The surface covered by this nanobody on its target, a DUF2927 domain-containing protein from Bacteroidota, was built from strands rich in aromatic residues, short helices bearing polar and acidic groups, and a phenylalanine-containing loop. All structures and binding effects described here were predicted by computation, and none was measured.

Target sequence: MKTFYYKLFALLFIVTLTFSSCSSDDSTEPDGMENPDENGLTDYQKDVVTYFKEVALGFEFGNASRITRKWNTDMKIFVDGTPSTALRDELDRIIAEINALTTDGFMIEIVQDQNESNYFIFFGSGNDYASIYPDQSSFVVNNWGLFSVFWNGNNELNGGHMYVDIVRANEAAQKHLLREELTQSLGLARDSSRYQDSIFQAAWTTTNEYATIDTDLIRLLYHPEMEIGLDDTTVETLLIAILTAP

Starting nanobody: EVQLVESGGGVVQPGGSLRLSCAASGFKFSYNFMHWVRQAPGKGPEWVSSIAPFAGTTLYADSVKGRFTISRDNSKNTLYLQMNSLRPEDTALYYCARTLDIQPGGIGDPAAFAYSSQGTLVTVSS

Backbone model:
Amino acid sequence: MKTFYYKLFALLFIVTLTFSSCSSDDSTEPDGMENPDENGLTDYQKDVVTYFKEVALGFEFGNASRITRKWNTDMKIFVDGTPSTALRDELDRIIAEINALTTDGFMIEIVQDQNESNYFIFFGSGNDYASIYPDQSSFVVNNWGLFSVFWNGNNELNGGHMYVDIVRANEAAQKHLLREELTQSLGLARDSSRYQDSIFQAAWTTTNEYATIDTDLIRLLYHPEMEIGLDDTTVETLLIAILTAP
Amino acid sequence: EVQLVESGGGVVQPGGSLRLSCAASGFKFSYNFMHWVRQAPGKGPEWVSSIAPFAGTTLYADSVKGRFTISRDNSKNTLYLQMNSLRPEDTALYYCARTLDIQPGGIGDPAAFAYSSQGTLVTVSS
């Protein structure tokens, strides 16, 4: 039996295993100029390359290959269920933030006609979501947000659906899950414990904003030169080229 | 309980046409990606076509583009495959499928689809 519970919802515990890592509990980034390394990368840029490979290559579970996948057509969202006005405003804000970061022509828009959509966001109970997508029935028990994305034979993302629980989750949690699940559906689908304030944090958080490094990952995945189907080695080569370009 | 039941297979001559149907129950049909997959004798499963939820975007394998048309009738919970200009290499057992959503996952891998156990046989021979 598989469950995503431990990845999407956790009890508050002291994080002792990572306190001495290179990213300890310090989310502060240096200001000013950093010395480049032999590849022409600053220390921050090296962190971005490492984090991109942790987050953007494949999926947390299953047999999907560990390659870059991204949308090659616009994401057209149909909204269903009963989101509050505050949650609808938050969705609009997240969409505007993502659209400002993408530069390869990709855009997200909300559509009023479900027949024009290729992405479905459901705001409701886990049981209602599972009545739509029965394979989710065991996952909704322990997860207050879920996403699924689909790709074609060229590994281009072209459809999906997600859910945010509005029965069990309070408003702050709903906003967090909305941002997390929608952002992961862009092809940034793996969790990490590396940064406390990152939207990709594996532990439960109340983060409702992007950290600087999160916005860099979105910008890089949806950069005009970013290719679909790159693995760990080939994506690193491309990221170095993008980050060091004049 | 999810069920998918295919029908409409048969024997046709090269250049002929057939229309396959798949009756679905036990899930919200209109909300789900649906697929056609075929398995020729002695070969592994081959993805043929997909259709997005509602009246969504269609996708085709290169081997069938321009000859096959996937469609859906959401009011009848039925998936269709119109097959025109049939060739001997189209001979196969045809299955309708939905995506097994056991992970955030891909459409293009037939091993990740949920199938019926029966399929419908299409034989193209002179």

Residues are numbered sequentially along each chain, not by an antibody scheme. The nanobody's binding loops are called CDR1, CDR2 and CDR3.

## Step 1: K28L

Lys28, in the binder's CDR1, rested against the target's helical Ile132. Leucine was predicted to be deleterious and was not kept. The variant could not be placed reliably on the target, so the cause remained unclear.

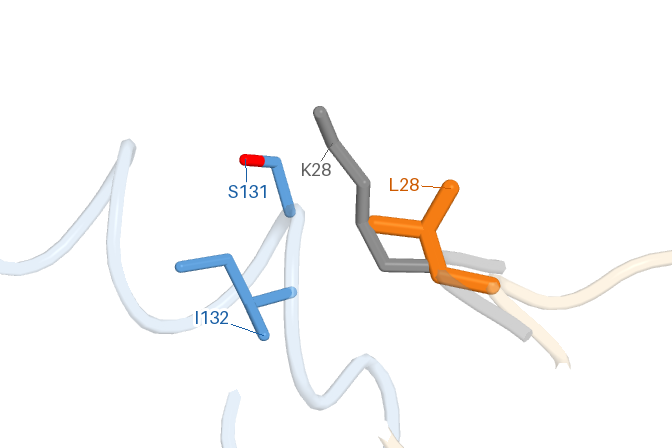
K28L beside target Ser131 and Ile132, with the old side chain gray, the new one orange and target residues blue. In every panel, a dashed line is a polar contact in that particular model; the text counts only contacts that most of the models share.

## Step 2: N32S

In the same loop, Asn32 hydrogen-bonded to the backbone of target Ile132 and lay against Tyr133. Computed binding went down with serine. No dependable structure emerged, but the shorter side chain may have failed to reach these partners.

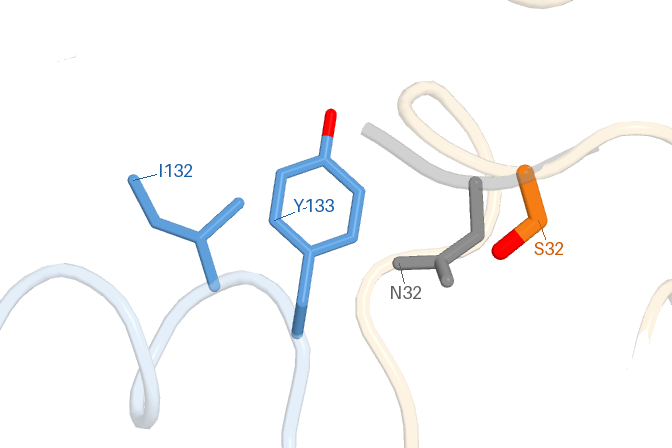
N32S with target Ile132 and Tyr133.

## Step 3: D101K/P104W

Asp101 in CDR3 hydrogen-bonded to target Ser148 and His161 and, through its backbone, to Asp135 and Gln136. Binder Pro104 touched target Phe59. The double substitution was predicted to destabilize the complex. Its geometry was uncertain, and either the reversed charge or the added bulk could have been responsible.

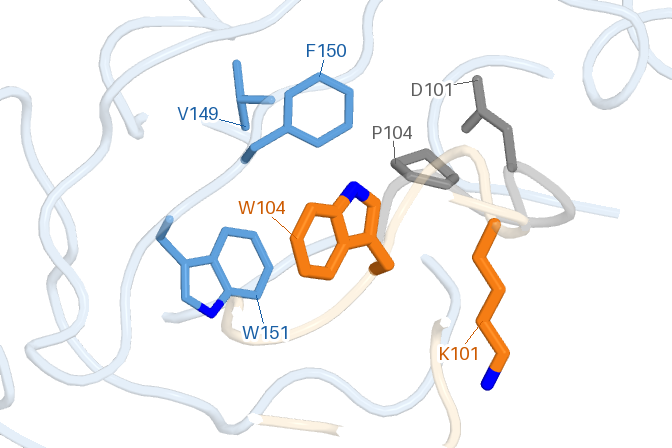
D101K/P104W near target Val149, Phe150 and Trp151, with the old binder superimposed on the new pose.

## Step 4: Y31G

The binder's Tyr31 nestled among target Phe120, Ile132 and Tyr133, with a side-chain hydrogen bond to Asp80 and a backbone one to Tyr133. Glycine made a poorer predicted binder. Its contacts were unresolved, though removing the ring and hydroxyl presumably sacrificed both packing and polar pairing.

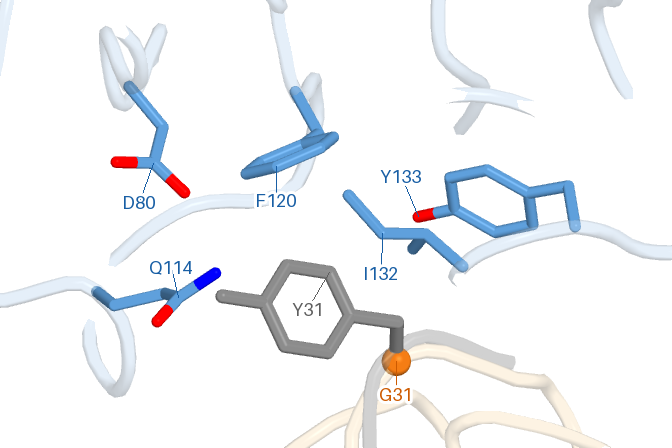
Y31G amid target Asp80, Gln114, Phe120, Ile132 and Tyr133.

## Step 5: I102K/G105L

In CDR3, Ile102 grazed target Phe139, while Gly105 skimmed the target strand from Val149 to Trp151. The variant was expected to be a weaker binder. Without a trustworthy arrangement, a poorly accommodated charge could not be distinguished from crowding by leucine.

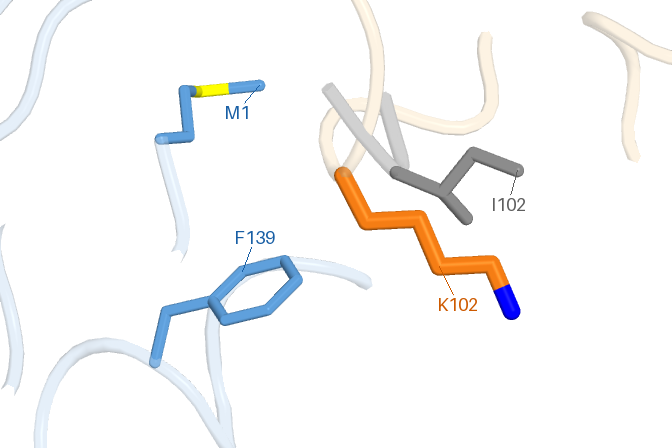
I102K with target Met1 and Phe139.

## Step 6: K28I

Binder Lys28, lying on target Ile132, was this time exchanged for isoleucine. Computed binding fell, and no clear binding mode emerged. Together with the leucine result, this suggested that the position suited a flexible, charged side chain better than a branched hydrocarbon.

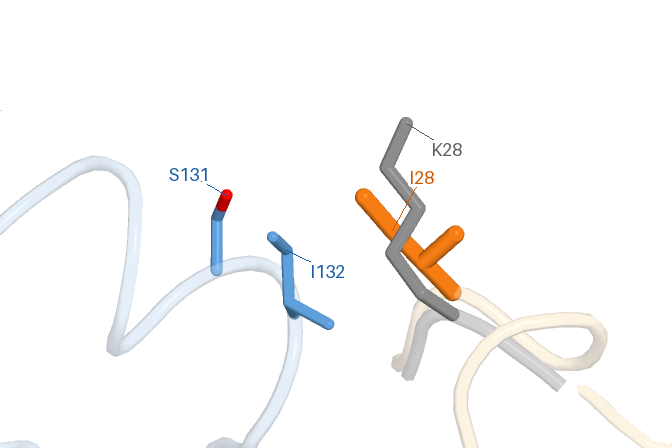
K28I beside target Ser131 and Ile132.

## Step 7: F33L/R98H

Phe33 in CDR1 covered target Phe150 and Gly159, and Arg98, at the base of CDR3, formed a salt bridge with target Asp135. Replacing both was predicted to be deleterious, leaving the starting nanobody as the best design so far. The new contacts were uncertain, but lost aromatic packing and lost charge pairing were both plausible causes.

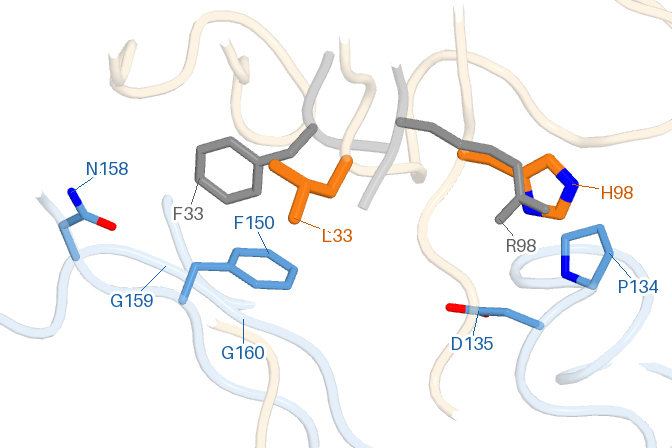
F33L/R98H near target Pro134, Asp135, Phe150 and Gly159.

## Step 8: N32H

Histidine replaced binder Asn32, the partner of target Tyr133 and the Ile132 backbone. The substitution was predicted to stabilize the complex greatly and was carried forward.

His32 lay against Tyr133, and binder Ile107 gained contact with target Asn152. Binder Val2 left target Pro134, and binder Tyr31 lost its backbone bond to Tyr133. A polar ring may have fitted against the tyrosine better than asparagine or serine, although the contacts alone did not explain so large a gain.

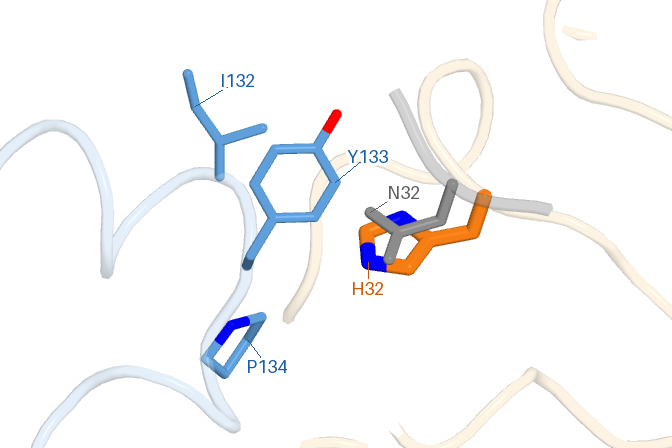
N32H with target Ile132, Tyr133 and Pro134.

## Step 9: L100A/I102M

In CDR3, Leu100 only brushed target Asp135 and Phe150, while Ile102 now pressed against target Asp135 and Phe139. Computed binding dropped sharply relative to the N32H design, and the pair was discarded. The complex could not be modelled with confidence; either original side chain may have helped shape the loop.

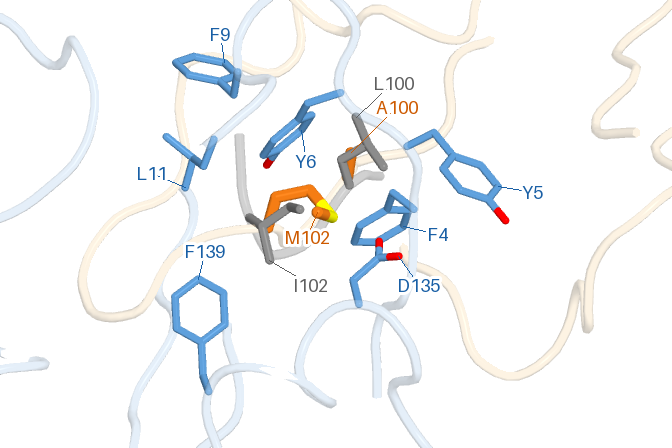
L100A/I102M with target Asp135, Phe139 and amino-terminal residues including Phe4 and Tyr5.

## Step 10: L59K/P104G

Leu59, at the end of CDR2, touched target Asn152, and binder Pro104 now made only glancing contact with target Ala64. This pair was predicted to be beneficial and entered the best design so far.

Lys59 had no persistent partner, but the Gly104 backbone hydrogen-bonded to target Ser148. Binder Asp101, Ile102 and Gln103 gained packing against target Phe150, Phe61 and Phe59, respectively, while Ile102 left Asp135. Glycine's flexibility may have let CDR3 settle against the strand, although neither substitution was tested alone.

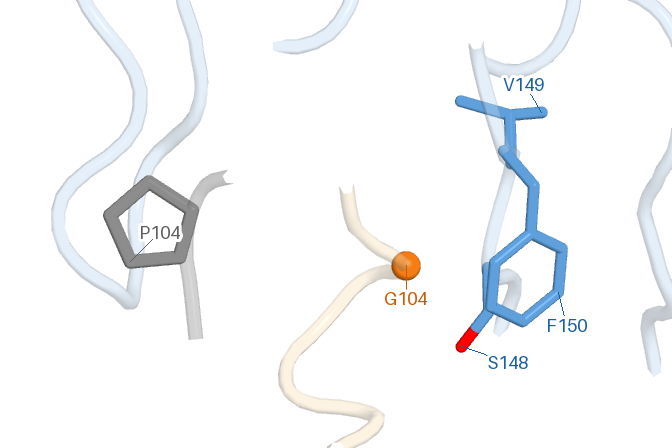
P104G near target Ser148, Val149 and Phe150, with the old binder superimposed on the new pose.

## Step 11: D101E

The side chain of binder Asp101 now hydrogen-bonded to target Gln136, Ser148 and His161. With glutamate, the nanobody was expected to be a much weaker binder, so aspartate stayed.

Glu101 kept the backbone bonds and the link to His161 but lost the side-chain bonds to Gln136 and Ser148. Binder Gly104 also parted from Ser148, and binder Ile102 from target Phe61. With the charge unchanged, the extra methylene probably disturbed a closely spaced polar network.

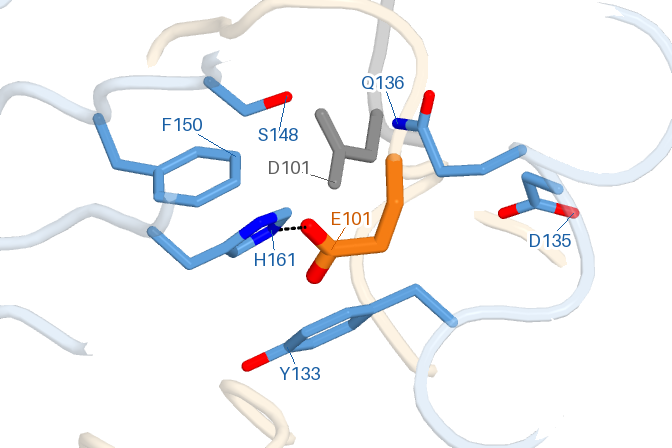
D101E among target Tyr133, Asp135, Gln136, Ser148, Phe150 and His161.

## Step 12: R98Y/G104S

Binder Arg98 and Gly104 supplied the salt bridge to target Asp135 and the backbone bond to target Ser148. Changing both was predicted to destabilize the complex severely.

Tyr98 met Asp135 with a hydrogen bond in place of the ion pair. Ser104 exchanged Ser148 for target Phe59, Val149 and Trp151, bonding to the Val149 backbone. Binder His32, Phe33 and Ile102 also lost contacts. The missing charge, a shifted loop or both could have accounted for the result.

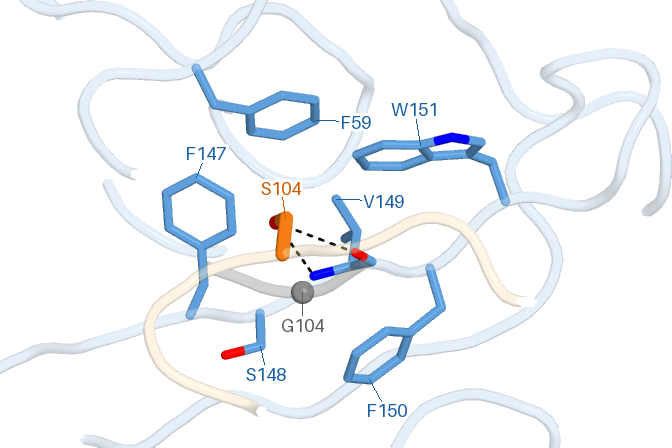
G104S with target Phe59 and the strand from Phe147 to Trp151.

## Step 13: G106N

Gly106 in CDR3 scarcely reached target Trp151. Asparagine gave a better predicted binder and was retained. Asn106 leaned on Trp151, while binder Ile107 ceased to pack there. The flat amide may have covered the indole ring in a way that glycine could not.

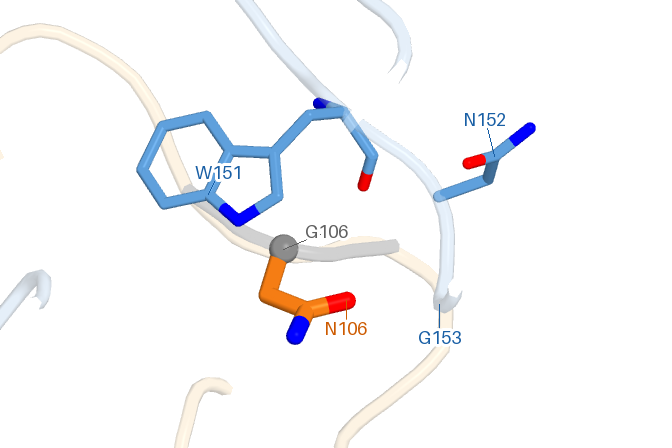
G106N beside target Trp151, Asn152 and Gly153.

## Step 14: G56D/I107Y

Gly56 in CDR2 had no lasting target contact. Binder Ile107 touched target Phe150 and Asn152 and paired backbone to backbone with Trp151. The substitutions were predicted to be strongly deleterious. No reliable placement was found; tyrosine might have crowded the strand pairing, or aspartate might have strained CDR2.

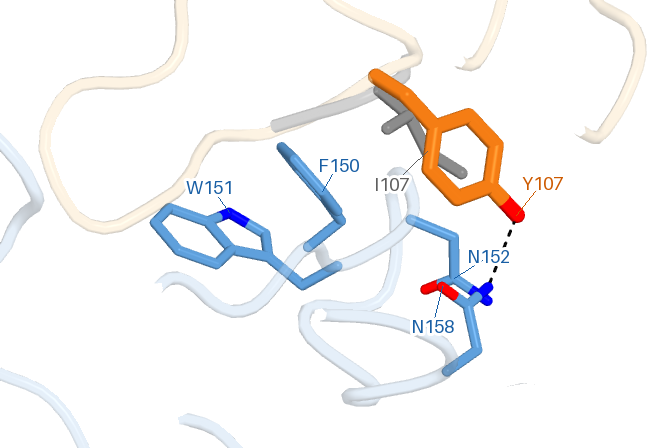
I107Y with target Phe150, Trp151, Asn152 and Asn158.

## Step 15: G104Y

Binder Gly104, bonded through its backbone to target Ser148, was now changed alone. Computed binding went down steeply.

Tyr104 contacted target Phe59, Ala64 and Trp151 and hydrogen-bonded to the backbone of Asn63 and Ala64. However, the Ser148 bond disappeared, binder Ile102 left target Phe61 and Gly62, and binder Gln103 lost its bond to the target's Glu60 backbone. A side chain here probably displaced the loop, a reading consistent with the proline, serine and tryptophan variants.

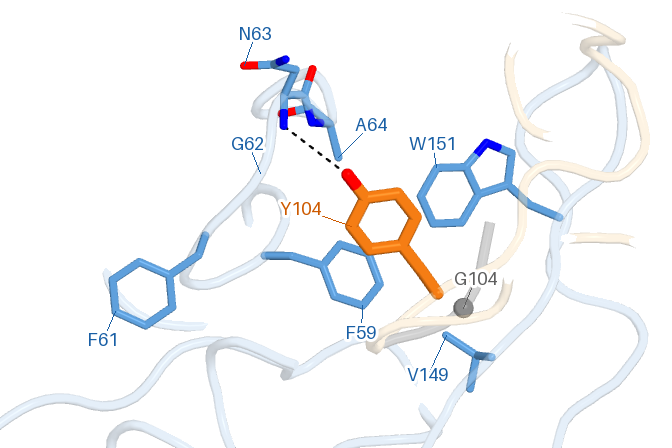
G104Y near target Phe59, Phe61, Asn63, Ala64 and Trp151.

## Step 16: A55D/G108T

Ala55 in CDR2 touched target Asn115 and bonded to it through its own backbone, while Gly108 in CDR3 lay just within reach of target Trp151. Together the substitutions were predicted to stabilize the complex, and both were kept.

Asp55 made only faint contacts, and binder Phe54 moved from target Asn115 to Phe120. Thr108 settled against target Asn152 and Gly153, hydrogen-bonding to the latter's backbone. Threonine may thus have extended the CDR3 interface, but its contribution was not isolated.

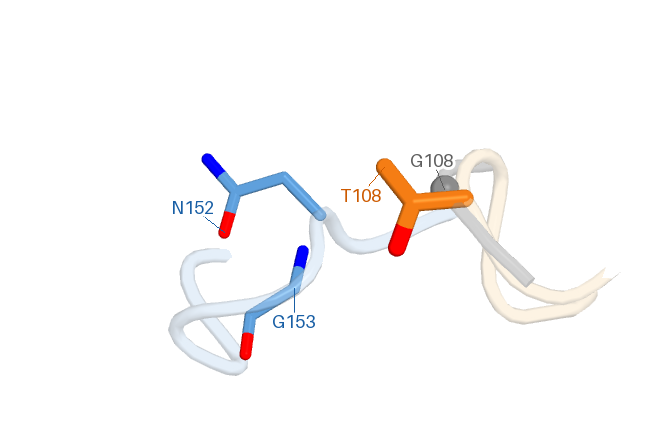
G108T beside target Asn152 and Gly153.

## What the predictions favored

The best design overall carried N32H/A55D/L59K/P104G/G106N/G108T. It had a confidently modelled interface and was expected to be a far stronger binder than the start.

Final nanobody: EVQLVESGGGVVQPGGSLRLSCAASGFKFSYHFMHWVRQAPGKGPEWVSSIAPFDGTTKYADSVKGRFTISRDNSKNTLYLQMNSLRPEDTALYYCARTLDIQGGNITDPAAFAYSSQGTLVTVSS

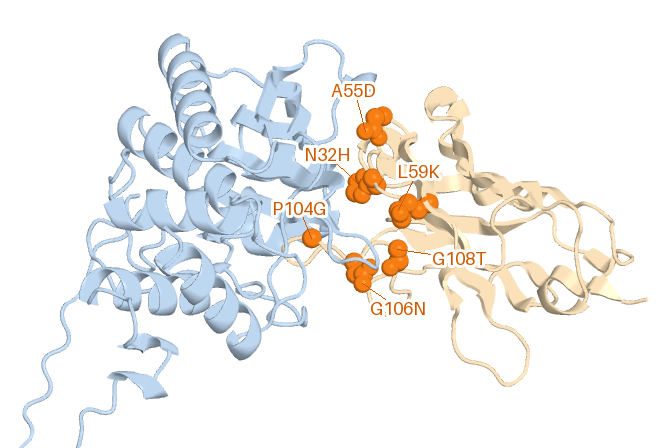
The final complex, with the target pale blue, the binder pale orange and side chains differing from the start as orange spheres.

Around target Ile132 and Tyr133, the predictions favored lysine at binder position 28 and rings at 31 and 32, where histidine also bonded to the Ile132 backbone in the final model. At position 101 they favored the short acid aspartate, facing target Gln136, Ser148 and His161. The binder's aromatic Phe33, cationic Arg98 and aliphatic Ile102 and Ile107 also carried the interface, though they were changed only in double substitutions.

Along the target strand from Ser148 to Trp151, recognition appeared to depend on backbone hydrogen bonds. The favored binder had glycines at 104 and 105, with the modest polar side chains of Asn106 and Thr108 packing alongside. The predictions argued against branched hydrocarbons at 28, smaller residues at 31 or 32, a longer acid at 101, and bulk at 104, even when that bulk made new contacts of its own.